Designing a nanobody against elongation factor 1-beta

The binder covers one face and the edge of a beta sheet in elongation factor 1-beta, from the TACK group of archaea. This surface mixes exposed hydrophobic side chains with acidic and basic ones, and its edge strand offers backbone groups for hydrogen bonding. All structures and binding outcomes here come from computation, not experiment.

The target sequence, which may be a single domain of the protein: MSKVLIRIRILPTETSVDLKELASRISTALKGIADVIRTVEEPIAFGLSALIVDLVMDEREGGTYDIEQTLSSVDGIGELDIVRVSLLSGA

The starting nanobody: QVQLQESGGGLVQTGGSLRLSCKASGRTSSIYAMAWSRQAPGKQREFVASIILKYDVIYYSGSVKGRFTVSRDNAKETVYLQMNDLKPEDSAVYYCAASTTGIFSDDESQYAYWGRGTQVTVSS

This is the structural model for those sequences.
Amino acid sequence: MSKVLIRIRILPTETSVDLKELASRISTALKGIADVIRTVEEPIAFGLSALIVDLVMDEREGGTYDIEQTLSSVDGIGELDIVRVSLLSGA
Amino acid sequence: QVQLQESGGGLVQTGGSLRLSCKASGRTSSIYAMAWSRQAPGKQREFVASIILKYDVIYYSGSVKGRFTVSRDNAKETVYLQMNDLKPEDSAVYYCAASTTGIFSDDESQYAYWGRGTQVTVSS
Repeated sequence: MSKVLIRIRILPTETSVDLKELASRISTALKGIADVIRTVEEPIAFGLSALIVDLVMDEREGGTYDIEQTLSSVDGIGELDIVRVSLLSGA
Repeated sequence: QVQLQESGGGLVQTGGSLRLSCKASGRTSSIYAMAWSRQAPGKQREFVASIILKYDVIYYSGSVKGRFTVSRDNAKETVYLQMNDLKPEDSAVYYCAASTTGIFSDDESQYAYWGRGTQVTVSS
């Protein structure tokens, strides 16, 4: 079973959202579905940063849909985009 | 618990290449991520590259992307930094770092273990 690296870009609902707490809530929500391996805060505008999240999961149909559905209940996510899906080489 | 030892530094001309090694010892099975940072005299230490060991996912800073390559030896708990097309601006002490916790950020404060560093000097 191949693994995929998925990069998502998250805009918080407002500038007051603590992105470190948001990253923690995302990691918790995805437990059992995907491993969050890296997060980066990317400045977009004055006072507003996006949260870039890299995660790894098994390649399967509906995987990106499952990520979106799971994260739909996480407080503080204003917008979520799947930026990239890449196969990781299996050994 | 984890010890890191860098090697492979030296003096090289502009355009040249060097390969740095970082050997981990101690409780190496607990290492989640390894990274390279560098510090030139009078400057802040800066991120160079990292690897997430579970998945072999590698990240590079913009200043070295395309010129430097991270690799590892499966058997020896060693991570390498191949540095090609070296420039005088690459002159620095290069440090290896490791984290044993699940790291979700490439902030250098997340790495608990650091080596002593190895000097790289690129002459014009």

Numbering is sequential along each chain, with no antibody scheme. Target residues are always labelled as such, and the rest belong to the binder.

In CDR2 of the starting design, K54 forms a salt bridge with target D35. Y55 hydrogen-bonds to that aspartate and lies against target I37, V56 and L88, while V57 also touches target I37 and L88. Y59 rests on target R38 and hydrogen-bonds to target D54. In CDR3, F104 touches target V36 and pairs its backbone with target T39, and D106 forms a salt bridge with target R38. Each mutant is made from, and compared with, the current lead, which at first is this design.

The first mutant is Y32->I/Y55->I/F104->D. Predicted binding is greatly diminished, and no reliable complex emerges. Y32, in CDR1, only grazes the target in the lead, so the other changes are likelier causes. Isoleucine cannot supply the hydrogen bond from Y55 to target D35, and aspartate puts a charge where F104 meets the hydrophobic target V36.

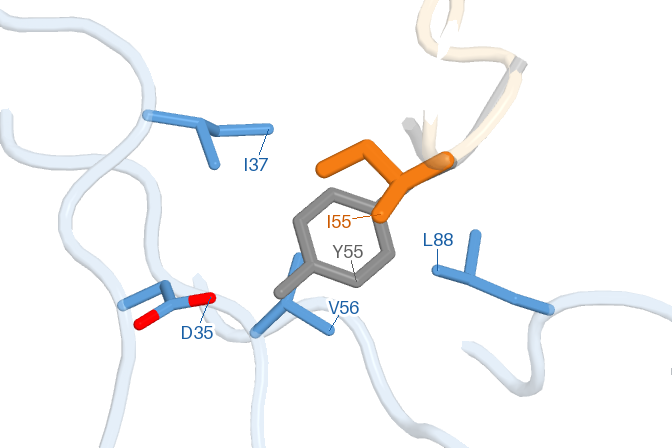
Y55->I laid onto the lead's pose beside target D35, I37, V56 and L88, with the old side chain gray, the new one orange and target residues blue. These views use one predicted model apiece and draw its polar contacts as dashes; the discussion ignores those that don't recur across predictions.

For Y55->T/V57->H/Y59->F, the computed call is much worse. The binder can no longer be placed with confidence. Threonine is probably too short to cover the patch under Y55, histidine brings polarity next to target I37 and L88, and phenylalanine lacks the hydroxyl that reaches target D54. Any of these could contribute.

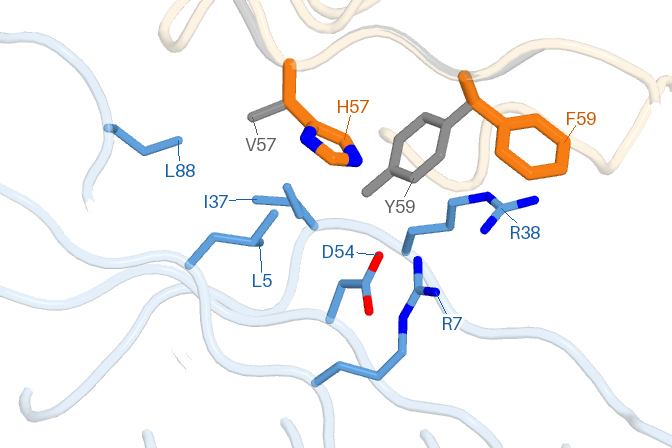
Y59->F and V57->H laid onto the lead's pose, near target I37, R38, D54 and L88.

The expected effect of I52->G/F104->R/D106->S on affinity is strongly detrimental. Glycine gives up a light CDR2 contact with target I37. R104 merely brushes target T39, without the backbone pairing, and S106 cannot form the salt bridge to target R38. CDR3 seems to lose both of its holds on the edge strand.

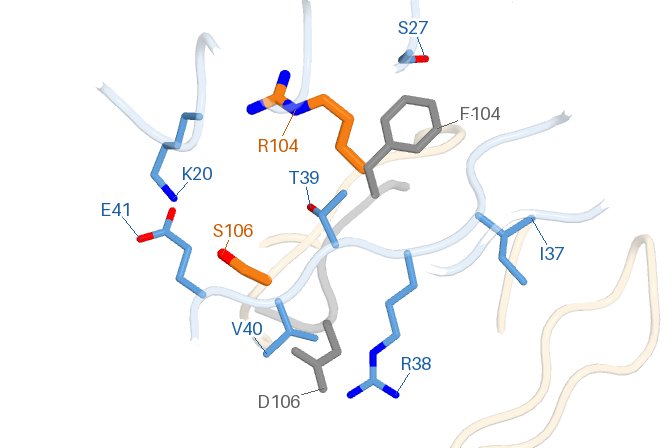
F104->R and D106->S beside target I37, R38, T39 and V40.

After K54->P/F104->T/D106->L, the binder is predicted to bind more loosely. The salt bridges to target D35 and R38 both disappear, but other contacts form. T104 hydrogen-bonds to the backbone of target I37, L106 lies against target T39 and V40, Y32 bonds to target D35, and D107 pairs with target K20. These apparently repay only part of the loss.

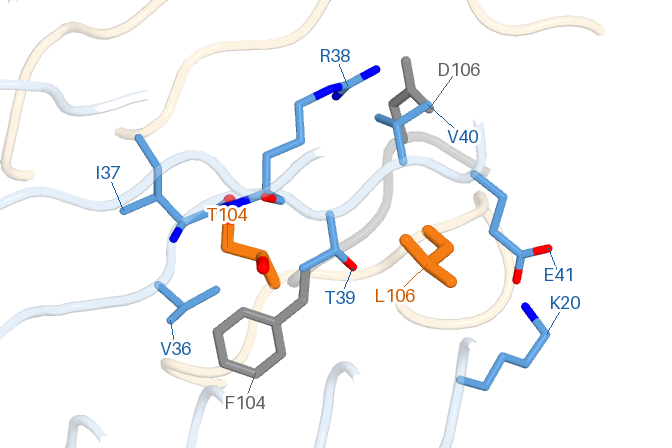
F104->T and D106->L with target K20 and the target strand from V36 to E41.

In the model, Y59->K/D106->Y appears to impair binding severely. There is no dependable pose to inspect, but charge suggests a reason. Both original residues contact the positively charged target R38, and this mutant places a lysine beside it while removing its acidic partner.

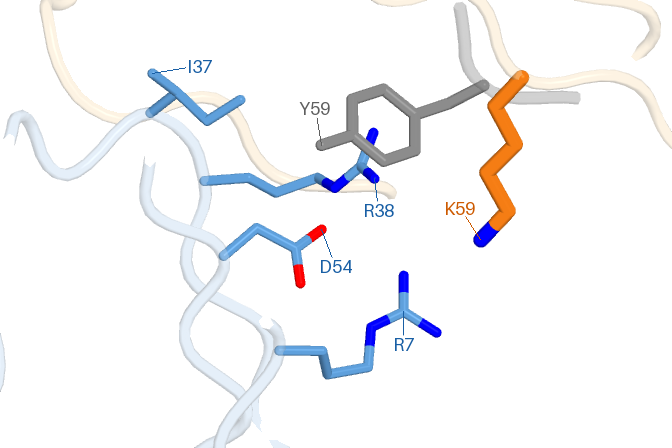
Y59->K near target R7, I37, R38 and D54.

In silico, Y55->T/V57->F should lower affinity sharply. The binding geometry becomes uncertain. In the lead, Y55 and V57 share target I37 and L88, one with a ring and the other with a small branched side chain. Reversing that arrangement of sizes probably spoils the fit.

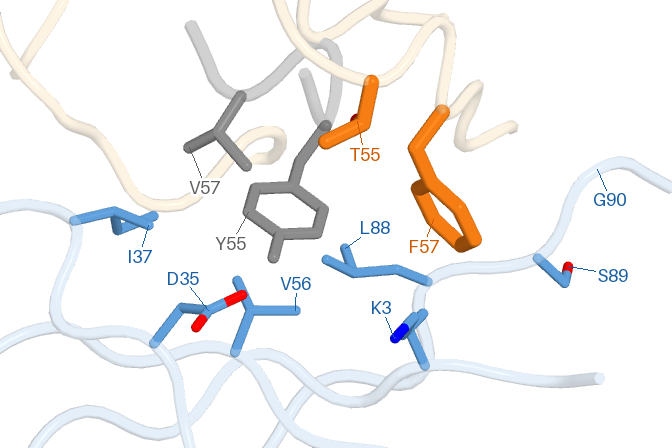
Y55->T and V57->F near target D35, I37, V56 and L88.

Here A33->V/S105->I is examined. Predicted binding is enhanced, and this mutant becomes the current lead. In CDR3, S105 only skims target T39, whereas I105 lies against target R38, whose long carbon stem can support hydrophobic packing. V33, in CDR1, makes no lasting target contact, so any contribution from it is presumably indirect.

The neighbours also shift. Y32 settles on target I37 and hydrogen-bonds to its backbone, and I103 takes over the backbone pairing with target T39 from F104. The F104 ring now lies among target K20, A23, T39 and L51, reaching the helix beside the sheet.

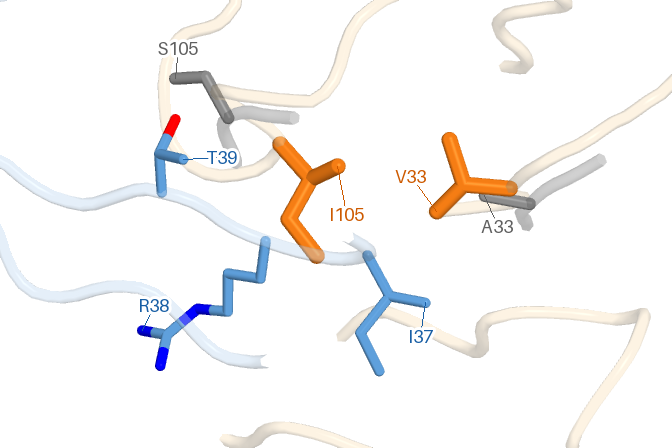
S105->I and A33->V with target I37, R38 and T39.

For Y55->R/I103->W/F104->Q, the predicted call is far worse. No trustworthy complex is found. Two rings that cover hydrophobic surface give way to charged or polar side chains, and tryptophan adds bulk where I103 pairs with target T39. Their separate costs cannot be told apart.

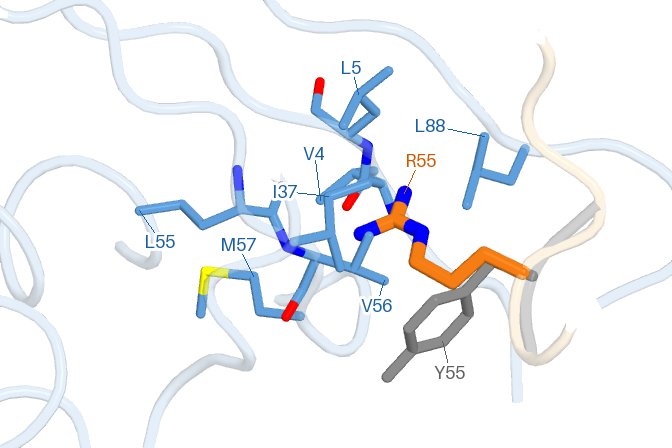
Y55->R laid onto the lead's pose, near target I37, V56 and L88.

The modelled effect of Y59->F/I103->V on affinity is highly detrimental. F59 still lies on target R38 and D54 but cannot hydrogen-bond to the aspartate, and Y55 loses touch with target L88. V103 keeps the backbone pairing with target T39 and touches more of that strand. The missing hydroxyl is thus a plausible cause, although it is not tested alone. Even conservative changes can be costly.

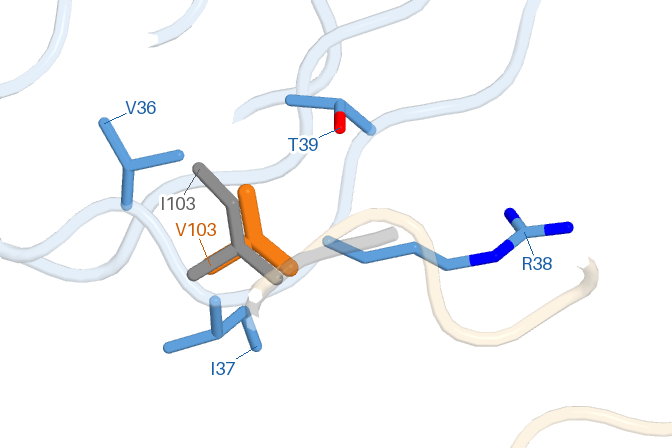
I103->V beside target V36, I37, R38 and T39.

After D106->Y/D107->Y, the binder is predicted to bind much more loosely. Both rings find a surface, Y106 on target V40 and Y107 on target K20. However, the salt bridge to target R38 is gone, as are the bonds from I103 and Y32 to the target backbone. Extra packing seems a poor exchange for acidic residues facing two basic side chains.

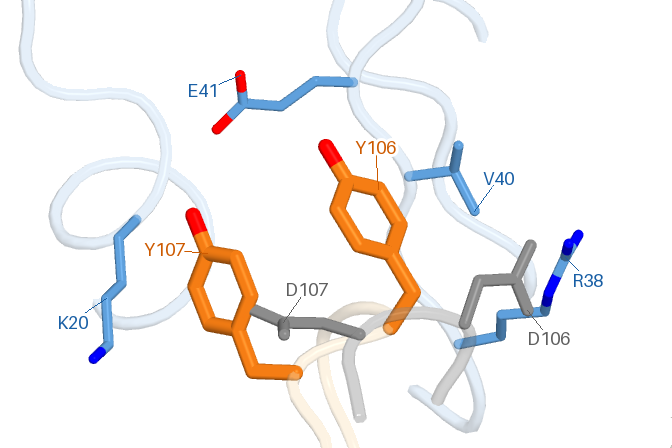
D106->Y and D107->Y with target K20, R38, V40 and E41.

V57->A/Y59->S appears to impair computed binding greatly. The model settles on no clear pose. Alanine offers less surface to target I37 and L88. Serine retains a hydroxyl, but without the ring it probably neither covers target R38 nor reaches target D54.

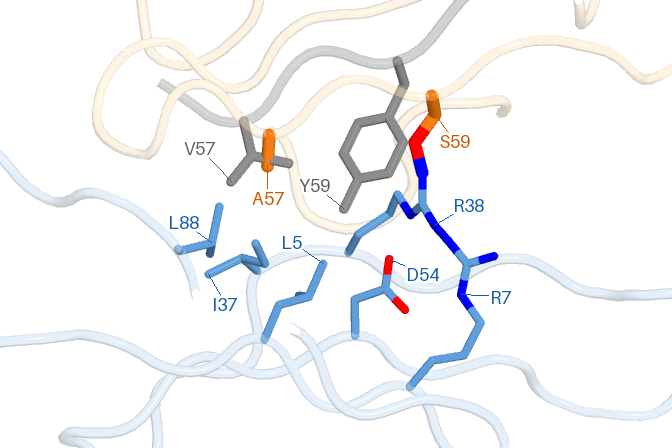
Y59->S and V57->A near target I37, R38, D54 and L88.

In silico, K54->H/Y55->W/I105->Y should lower affinity substantially. The new contacts are too uncertain to read. Histidine is mostly neutral and so a weak substitute in the salt bridge to target D35, while the larger side chains at 55 and 105 may not fit against the sheet.

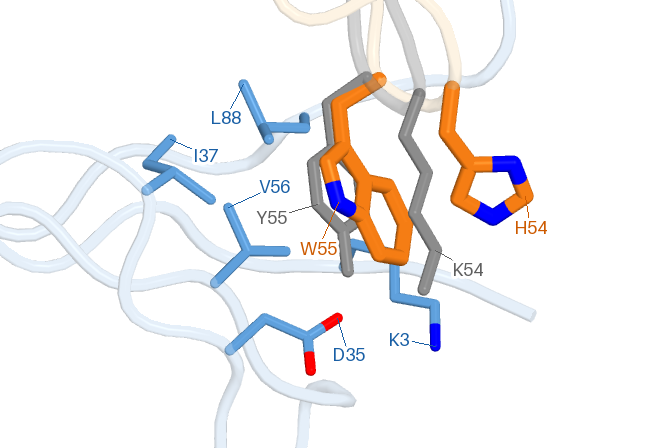
Y55->W and K54->H near target K3, D35, I37, V56 and L88.

Consider Y55->T/F104->H. Modelled binding is much diminished, with no well-defined complex. Threonine again removes the ring that covers target I37, V56 and L88, and histidine brings a more polar ring to the site near target A23 and L51. The first change recalls earlier losses, but either could matter.

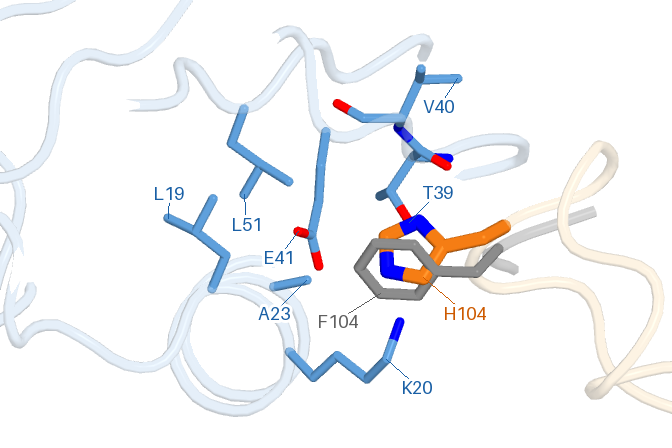
F104->H laid onto the lead's pose, among target K20, A23, T39 and L51.

For Y55->L/F104->G/D106->G, the computed call is much worse. Placement of the binder is again unreliable. Leucine is hydrophobic but cannot hydrogen-bond to target D35. The glycines remove the F104 ring and the salt bridge to target R38, and together they may loosen CDR3. This does not show that each change is harmful by itself.

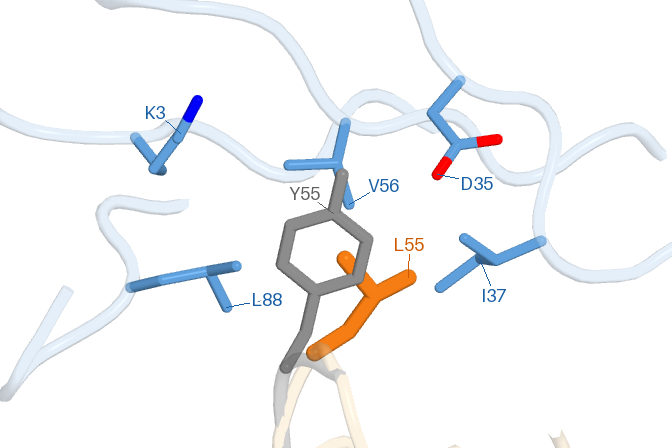
Y55->L laid onto the lead's pose, beside target D35, I37, V56 and L88.

The expected effect of Y32->F/S99->M/D106->E on affinity is beneficial, and all three changes pass into the current lead. Glutamate, one carbon longer than aspartate, keeps the salt bridge to target R38 and also touches target V40. F32 stays on target I37 without the tyrosine's hydrogen bond. Position 99, in CDR3, has no persistent target contact before or after.

The loop rearranges too. G102 gains a backbone pairing with target T39, I103 leaves that residue for target A23, and F104 reaches target L19. The longer acid may allow this shift, though the other changes could also be responsible.

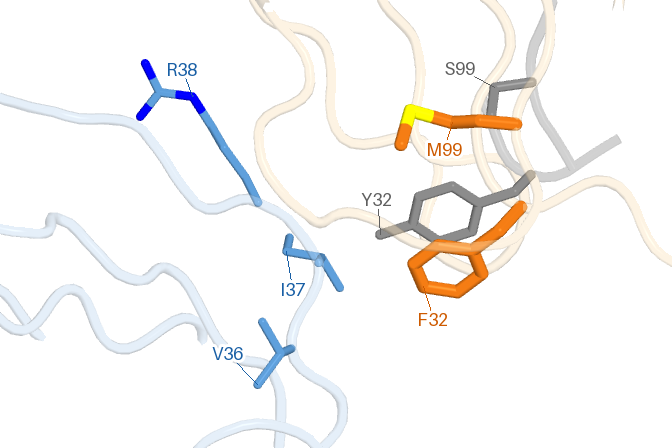
Y32->F and S99->M with target V36, I37 and R38.

After Y59->E/G102->N, the binder is expected to bind far more loosely. E59 gains a salt bridge with target R7 but sits close to target D54, so a hydrogen bond gives way to probable repulsion. N102 bonds to the backbone of target V36, whereas glycine pairs with target T39. I103 and D107 also lose packing contacts on the helix, suggesting a displaced loop.

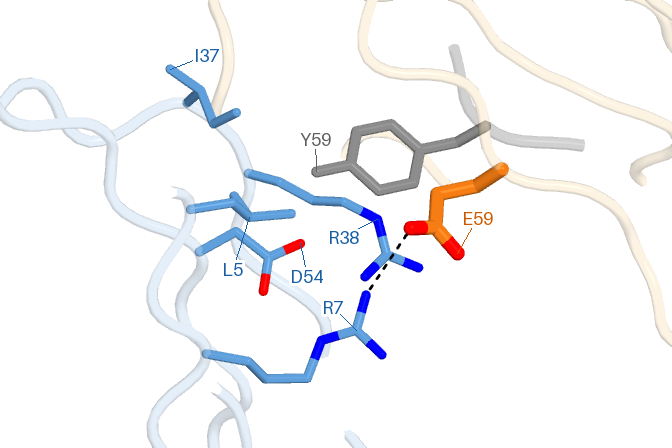
Y59->E among target R7, I37, R38 and D54.

F104->G/E108->V appears to improve predicted binding, and this mutant becomes the current lead. Glycine gives up the ring's extensive packing on target L19, K20, A23, T39, E41 and L51, yet keeps the backbone hydrogen bonds to target T39. Meanwhile I103 gains contacts with target K20 and S24, so removing the ring may let it settle against the helix. Neither residue at 108 contacts the target consistently, leaving its share unexplained. F104->G also occurs in an earlier, much poorer mutant, where the accompanying changes or the different lead presumably account for the result.

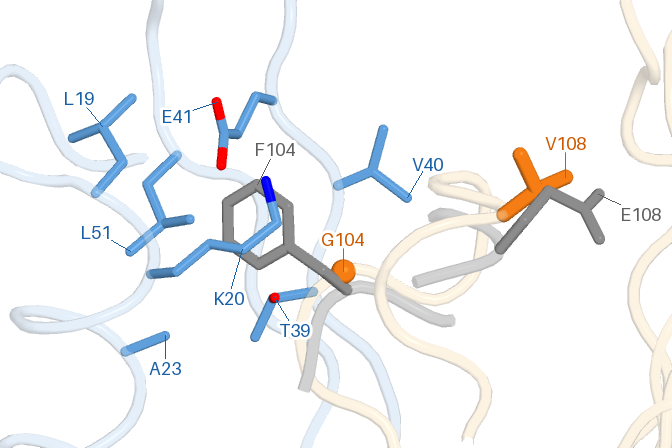
F104->G and E108->V with target L19, K20, A23, T39, E41 and L51.

In silico, F32->Y/I103->R should lower affinity greatly. R103 holds none of the isoleucine's contacts with target K20, A23 and S24, perhaps because the lysine repels it, and both G102 and G104 lose their pairing with target T39. Y32 hydrogen-bonds to target D35. Since earlier leads tolerate that tyrosine, the arginine is the likelier cause.

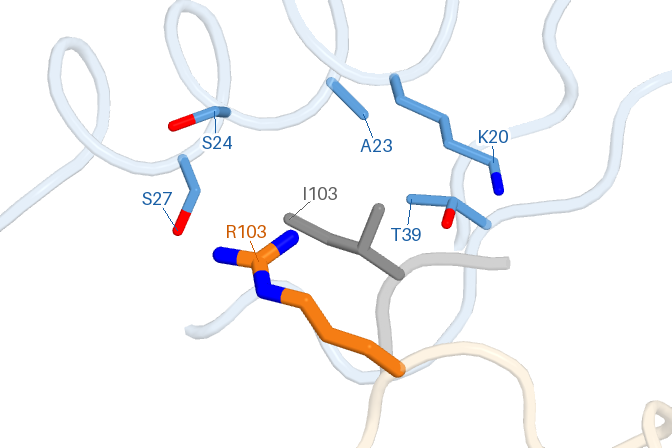
I103->R near target K20, A23, S24, S27 and T39.

The best design overall carries Y32->F/A33->V/S99->M/F104->G/S105->I/D106->E/E108->V. It is predicted to bind far better than the starting nanobody, and its interface is modelled with confidence.

Its sequence: QVQLQESGGGLVQTGGSLRLSCKASGRTSSIFVMAWSRQAPGKQREFVASIILKYDVIYYSGSVKGRFTVSRDNAKETVYLQMNDLKPEDSAVYYCAAMTTGIGIEDVSQYAYWGRGTQVTVSS

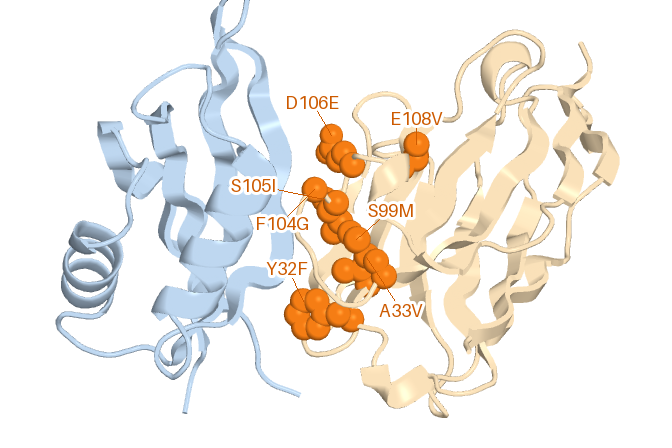
The whole final complex, with the target pale blue, the binder pale orange and the side chains that differ from the start as orange spheres.

On the face of the sheet, the predictions favor keeping CDR2 intact. Y55 and Y59 each combine a ring for packing with a hydroxyl for an aspartate, target D35 and D54 respectively. K54 adds a positive charge at target D35, and the hydrophobic F32, I52 and V57 gather around target I37. Every mutant that replaces either tyrosine fares much worse, though always alongside other changes.

Along the edge strand, they favor a CDR3 whose backbone pairs with target T39, here through G102, G104 and I105. Target R38 is best met by a branched hydrophobic side chain at 105 and an acid at 106. The helix suits isoleucine at 103, with D107 and Q110 contacting target K20, and in this arrangement position 104 needs no side chain. The predictions argue against removing the acid at 106, placing like charges beside target K20, R38 or D54, and gaining side-chain packing at the expense of backbone hydrogen bonds.